# Mutating a nanobody against a DUF1488 protein

The target is a DUF1488 domain-containing protein from Gammaproteobacteria.

Target sequence: MNQSIIFPDIQDWDEENQSITFPAQQSGALIECVMSIEELSRLAGKEIKEGDQALVIFSELRFDIEELAEELIEEEEYDSSNRIQIKVL

Starting nanobody, numbered sequentially along the chain: EVQLVESGGGLVQAGGSLRLSCAASGFTVSANYMGWYRQAPGKQRVVVASILKRGTQVYPDSVKGRFTISRDNAKNTVYLQMNSLKPEDTAVYYCAKQRLSKGGADHWGQGTQVTVSS

The two are predicted to dock like this:
């Protein structure tokens, strides 16, 4: 049971992949979480076109996004690169 | 014992509206991700609305602007308001207690039929 997951207040925009990356920490290990601009737009209910806009909207929805990430980490839903891809649907 | 009971389905003309209800027991709706799915004949069951634990609503493009998911935590009930209905919305609608992995849901109701006629 992996109940001690924390999220440092750190995020970066990945221009190449059109996504936001942010870390989760579980038992001292860092886990990379990824949320595409497309998934963020779906969660926000509006189009997001630029990284600066994406970072602002990410900050507004951070608690929802972290809860999604926690469930994915608990279910061990890592991708082939050992990252957590956030999906809302 | 987890139970989900849908109601409110029926026959409606295109352009009309219906409101579906999902009474939940055995768990707290606000502590879970809840969703509505639909399954048309010969098709896979697909999500049409989700409500997150903090109340954020998520929709696929096919129903955005027409469907609204909501909940009443005091009644432990989830709703789907469906407006501007189209014949393509004809399906059995299922309430679900969602889980992100393994097909998207832990538990389903028995479904309620929605039929949209021309």
């Amino acid at each position: 049971m992996n109940q001690s997951i924390i999220f440092p207040d750190i995020q970066d925009w990945d221009e190449e992949n059109q996504s936001i990356t942010f870390p989760a920490q579980q038992s001292g290990a860092l886990i990379e979480c990824v949320m595409s601009i497309e998934e963020l737009s779906r969660l926000a209910g509006k189009e997001i076109k630029e990284g600066d806009q994406a970072l602002v909207i990410f900050s507004e929805l951070r608690f929802d996004i972290e809860e999604l990430a926690e469930e994915l980490i608990e279910e061990e839903e890592y991708d082939s690169s050992n990252r957590i891809q956030i999906k809302v649907l | 014992e987890v139970q989900l009971v849908e109601s409110g389905g029926g026959l409606v003309q295109a352009g009309g509206s219906l409101r579906l209800s999902c009474a939940a027991s055995g768990f707290t709706v606000s502590a879970n991700y809840m969703g509505w799915y639909r399954q048309a004949p010969g098709k896979q069951r697909v999500v049409v609305a989700s409500i997150l634990k903090r109340g954020t609503q998520v929709y696929p493009d096919s129903v955005k602007g027409r469907f609204t998911i909501s909940r009443d935590n005091a009644k432990n009930t989830v709703y789907l308001q469906m407006n501007s209905l189209k014949p393509e919305d004809t399906a059995v609608y299922y309430c679900a207690k969602q889980r992100l992995s393994k097909g998207g849901a832990d538990h389903w109701g028995q479904g309620t039929q929605v039929t949209v006629s021309s």

All structures and binding effects described here, however plausible, are computed rather than measured.

Step 1. V58W+L100F gives a far poorer predicted binder. In the starting nanobody, V58 in CDR2 nestles against target R42, L43, V88 and L89, while L100 in CDR3 rests on target L68. The mutant has no reliable placement. Aromatic rings may be too bulky here, though either mutation could be responsible. Neither is kept.

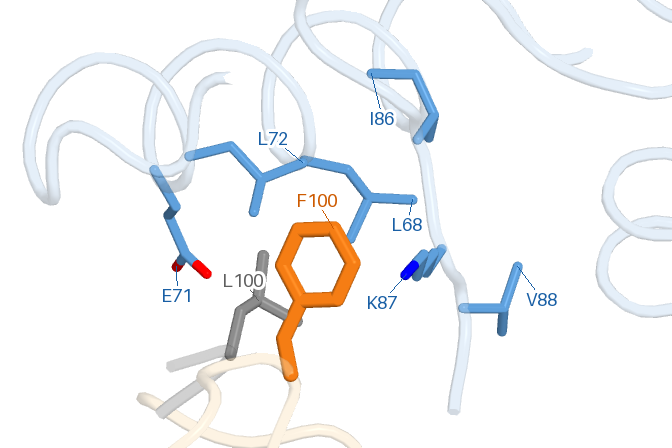
L100F, with the old side chain gray, the new one orange, and target L68, E71, L72, I86, K87 and V88 blue. Only one of the repeated predictions is pictured each time, with dashes for its possible hydrogen bonds; a bond that most other predictions lack is treated as absent in the text.

Step 2. With Y33L+G103S, predicted affinity rises, and this becomes the parent sequence. In CDR1, leucine keeps the tyrosine's packing against target E71 but gives up target L68 and a hydrogen bond to the E67 backbone. Binder K53 gains packing and a backbone hydrogen bond with target E67, while binder R54 loses its salt bridge there. Position 103 makes no lasting contact either way, so the smaller residue at 33 may be letting CDR2 resettle.

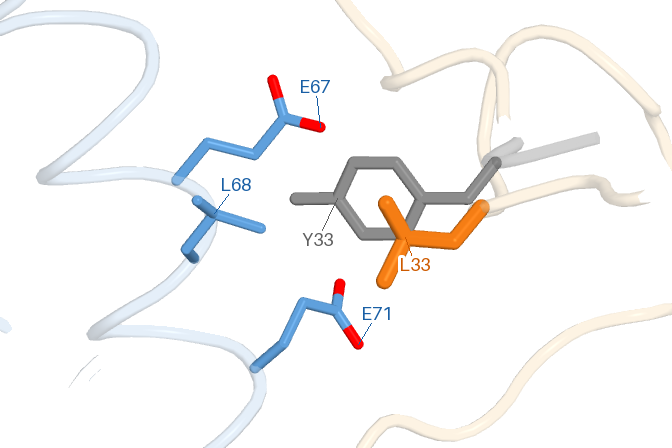
Y33L beside target E67, L68 and E71.

Step 3. L52V+L100F has a strongly negative predicted effect and is dropped. The parent's L52 lies against target D64 and L68; its L100 touches target L68 and L72 and makes backbone hydrogen bonds to E75 and K87. No convincing complex remains. A second failure involving F100 casts suspicion on the ring, although the shorter V52 could also cost packing.

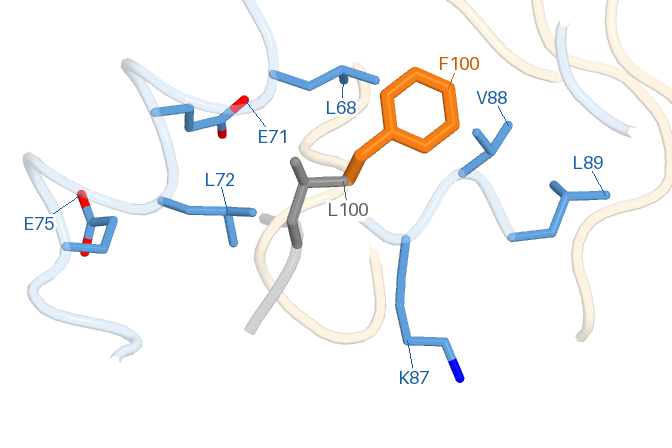
L100F among target L68, E71, L72, E75, K87, V88 and L89.

Step 4. R54N+R99Y makes predicted affinity fall steeply, so the parent sequence stays. Binder R54 leans on target F63, and binder R99 on target E75; the mutant cannot be positioned reliably. Removing two positive charges opposite an acidic helix is a plausible cause.

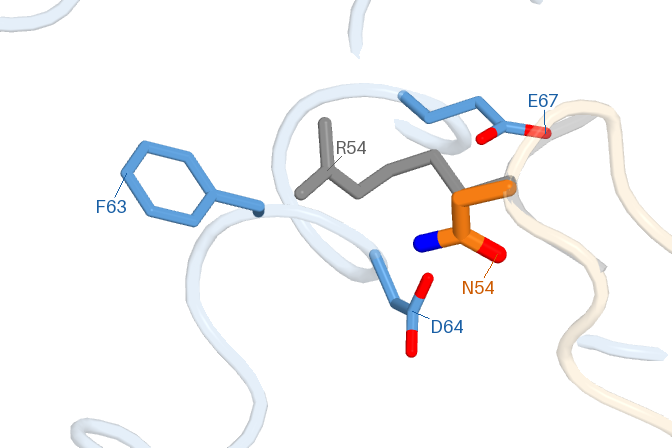
R54N superimposed on the parent's pose, near target F63, D64 and E67.

Step 5. Q57T+S103G leaves predicted affinity about the same and is not adopted. Neither position holds the target before or after, though binder K64 loses a hydrogen bond to the backbone of target G45. Restoring glycine at little apparent cost suggests that Y33L mattered more in step 2.

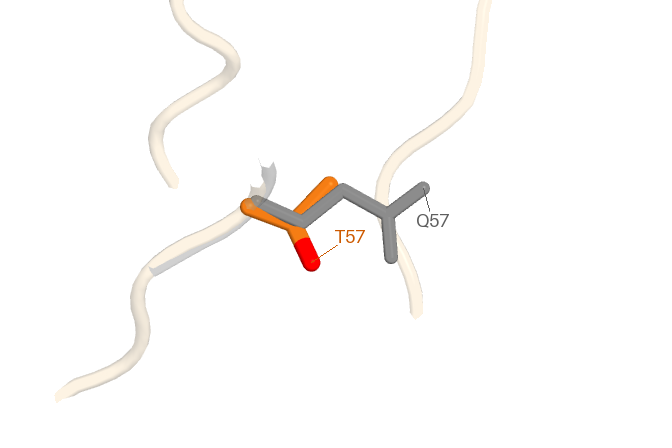
Q57T, with no target residue near enough to draw.

Step 6. R54E alone yields a much poorer predicted binder and is discarded. The parent's R54 contacts target F63 and makes a backbone hydrogen bond to E67; with glutamate, no dependable binding mode emerges. The new negative charge is probably repelled by target D64 and E67.

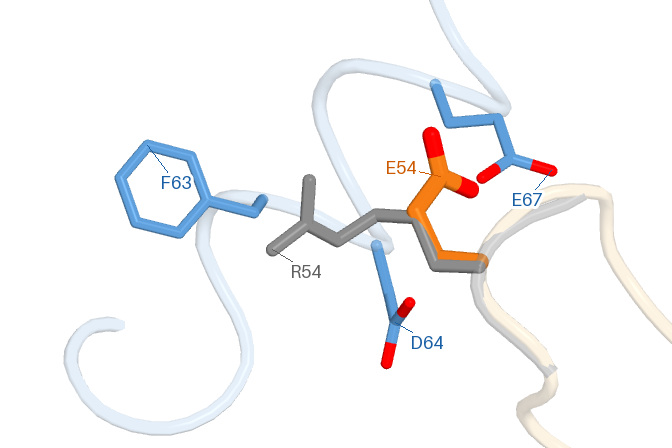
R54E overlaid on the parent's pose, facing target F63, D64 and E67.

Step 7. With T56W+L100D, the modelled interface deteriorates badly, and the parent sequence stands. Binder T56 had hydrogen-bonded to target D64, and binder L100 had covered target L68 and L72. The mutant's placement is uncertain. Tryptophan may crowd a small polar site, and aspartate would press a charge against leucines.

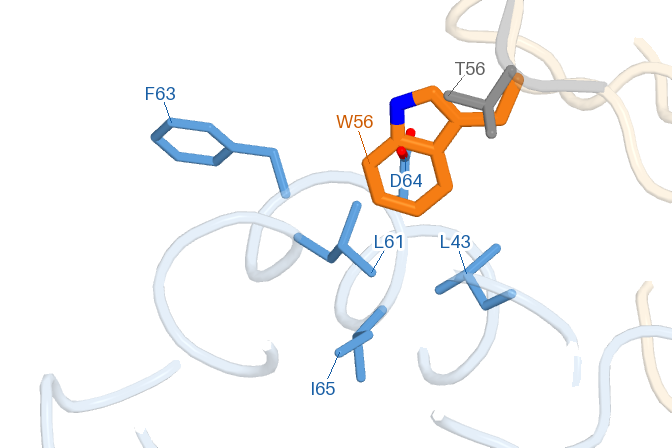
T56W set onto the parent's pose, with target L43, L61, F63, D64 and I65.

Step 8. L33N+S101I is a poorer predicted binder and is set aside. N33 only grazes target E71, where leucine had packed. I101 spreads across target E71, L72, E75 and E77, but binder positions 100 and 101 lose their backbone hydrogen bonds to E75. The broader packing apparently cannot make up for these losses.

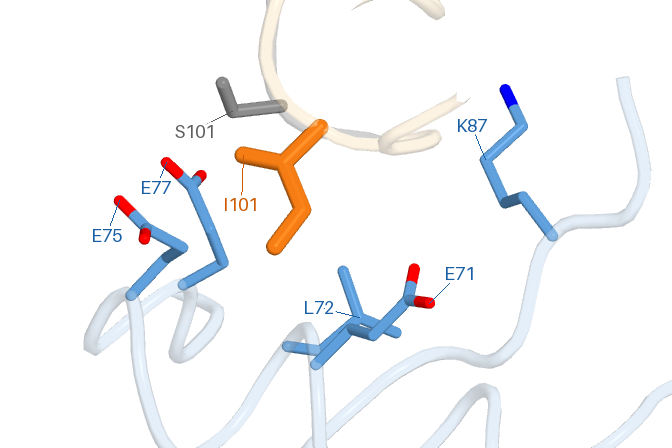
S101I alongside target E71, L72, E75, E77 and K87.

Step 9. The predicted effect of K102R is essentially neutral, and lysine stays. This CDR3 residue trades a glancing contact with target E77 for an equally faint one with target K87, as suits a conservative swap at the rim of the interface.

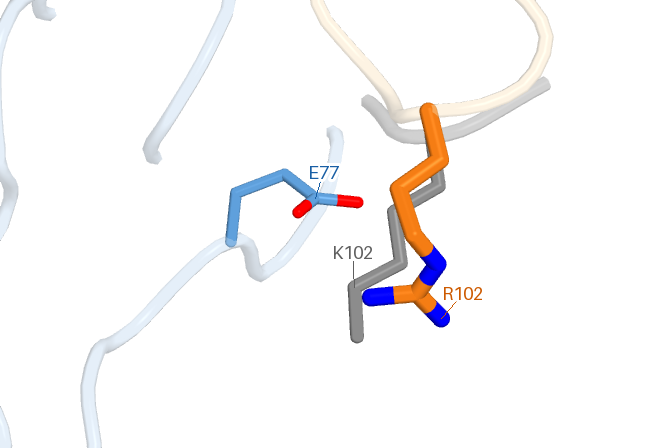
K102R near target E77.

Step 10. For L52D+R54N, predicted affinity falls sharply, and neither mutation is retained. In the parent, these CDR2 residues cover target F63, D64 and L68; the mutant finds no well-defined fit. Aspartate would replace a hydrophobic contact with a like charge beside target D64, while asparagine removes a nearby positive charge. Either could be damaging.

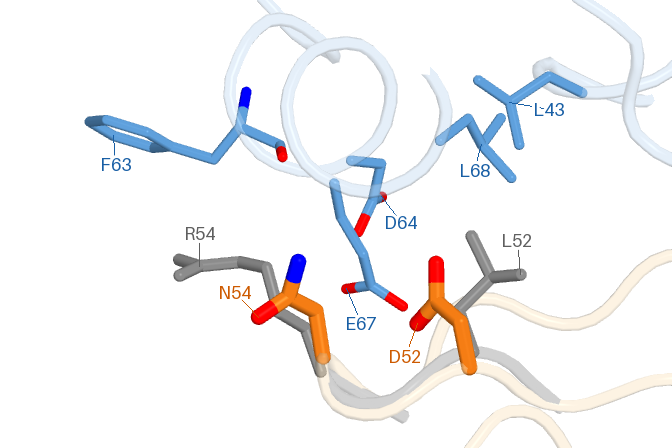
L52D+R54N mapped onto the parent's pose, with target L43, F63, D64, E67 and L68.

Step 11. K102E+D106A is a better predicted binder and becomes the parent sequence. Neither new CDR3 residue touches the target consistently. Elsewhere, binder L52 gains packing against target E67 and binder L100 against target E71, although binder K53 loses its salt bridge to E71. The benefit seems indirect, and the contacts do not reveal which mutation supplies it.

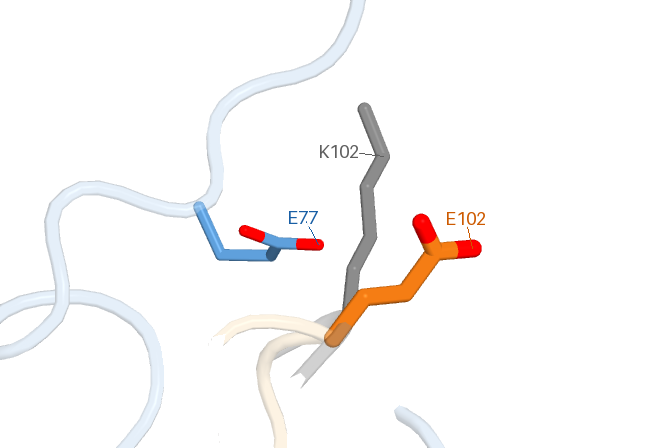
K102E near target E77.

Step 12. R54E+T56Y causes the modelled interface to deteriorate severely and is rejected. The parent's R54 meets target F63 and its T56 hydrogen-bonds to target D64, whereas the mutant has no trustworthy arrangement. R54E was enough to do this in step 6, so little can be concluded about the tyrosine.

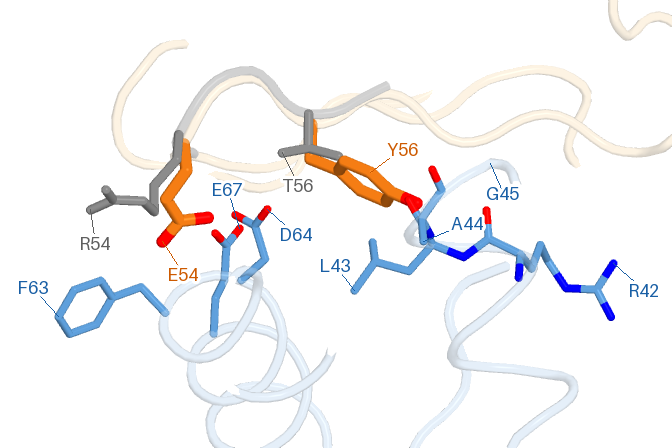
R54E+T56Y superimposed on the parent's pose, with target R42, L43, F63, D64 and E67 among the residues drawn.

Step 13. S101K has a negative predicted effect, so serine remains. Lysine preserves the backbone hydrogen bond to target E75 and the contact with E77, but loses serine's side-chain hydrogen bond and packing with E75. Even beside acidic residues, a well-placed hydroxyl appears more useful here than a positive charge.

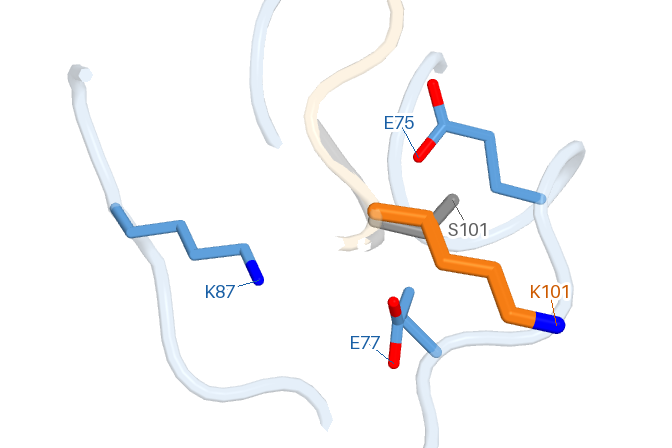
S101K beside target E75, E77 and K87.

Step 14. With Q98R, the modelled interface improves, and the mutation joins the parent sequence. This CDR3 glutamine only brushed target E71, E75, V88 and L89; arginine settles against L89. Its longer side chain probably supplies the reach. The charge may also suit this acidic target, but no salt bridge appears.

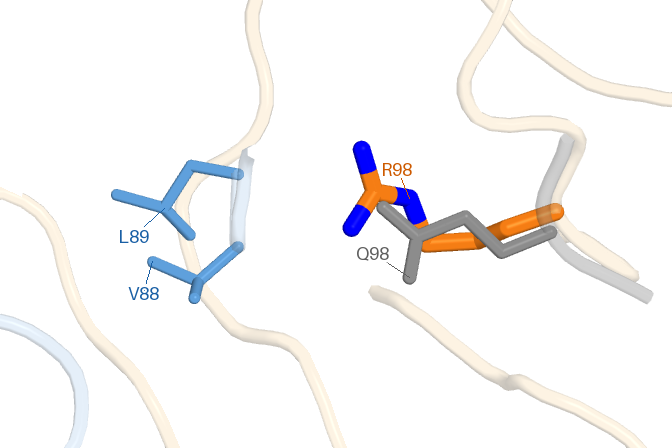
Q98R next to target V88 and L89.

Step 15. K53H+R98I produces a far poorer predicted binder and is not carried forward. Binder K53 had packed and made a backbone hydrogen bond with target E67, while binder R98 reached target L89. No credible complex results. Both replacements are shorter and largely uncharged, so lost reach or lost charge at either site could explain it.

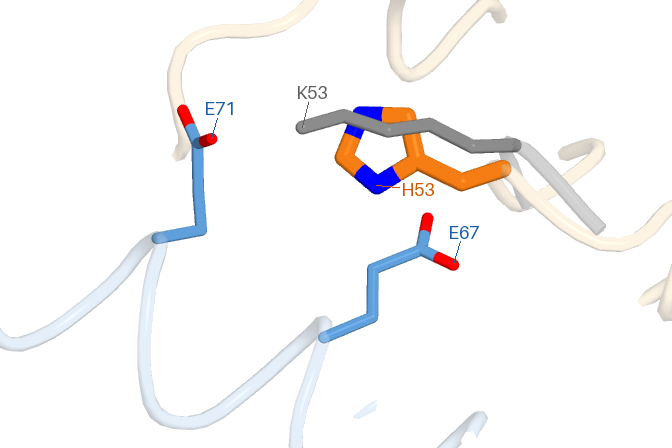
K53H overlaid on the parent's pose, near target E67 and E71.

Step 16. With R98Q+L100I, predicted affinity falls a long way, leaving the parent sequence unchanged. Q98 lets go of target L89 and merely skims V88. I100 still meets target L68 and L72, but loses packing with E71 and the backbone hydrogen bond to K87. A restored salt bridge from binder K53 to target E71 does not compensate. Undoing step 14 probably explains part of the loss, and isoleucine's branching near the backbone may add to it.

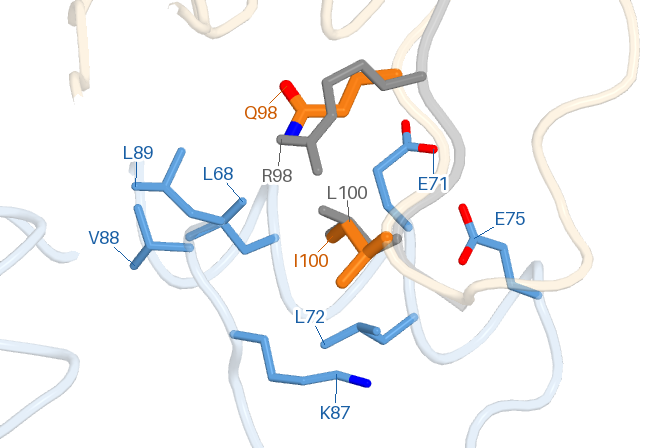
R98Q+L100I among target L68, E71, L72, E75, K87, V88 and L89.

The best design is the one from step 14, carrying Y33L+Q98R+K102E+G103S+D106A. It is a far better predicted binder than the starting nanobody, and its interface is modelled with confidence.

Final sequence: EVQLVESGGGLVQAGGSLRLSCAASGFTVSANLMGWYRQAPGKQRVVVASILKRGTQVYPDSVKGRFTISRDNAKNTVYLQMNSLKPEDTAVYYCAKRRLSESGAAHWGQGTQVTVSS

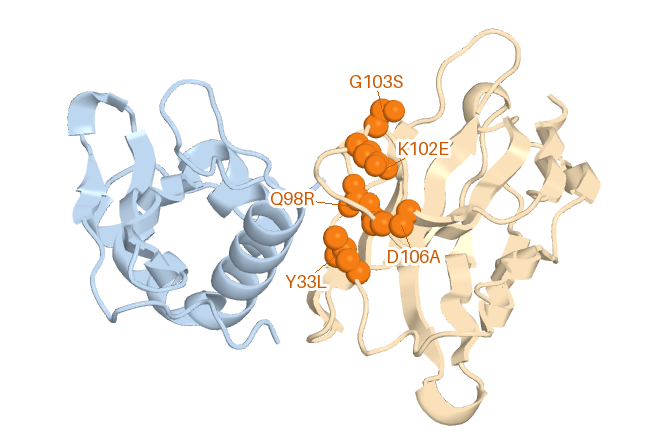
The final complex, with the target pale blue, the binder pale orange and side chains that differ from the start as orange spheres.

The predictions favor a binder whose CDR2 and CDR3 grip the target's acidic helix from F63 to E75, along with its C-terminal tail. In CDR2, that means hydrophobic L52 against target L68, long basic K53 against target E67, and a small hydroxyl at 56 for target D64. Binder R54 covers target F63 and, in the final design, forms a salt bridge with D64.

In CDR3, the predictions favor leucine at 100 over target L68, E71 and L72, with its backbone hydrogen bonds intact, and R99 and small polar S101 against target E75. The long binder R98 joins V47, V58 and P60 around target L89. At binder position 33, leucine appears preferable to tyrosine or asparagine, though none is compared in isolation.

The clearest things to avoid are glutamate at binder position 54 and lysine at 101, each unfavorable alone. Paired mutations also warn, less decisively, against large aromatics at 56 or 58, replacing L52 or L100, and removing positive charge at 53 or 99.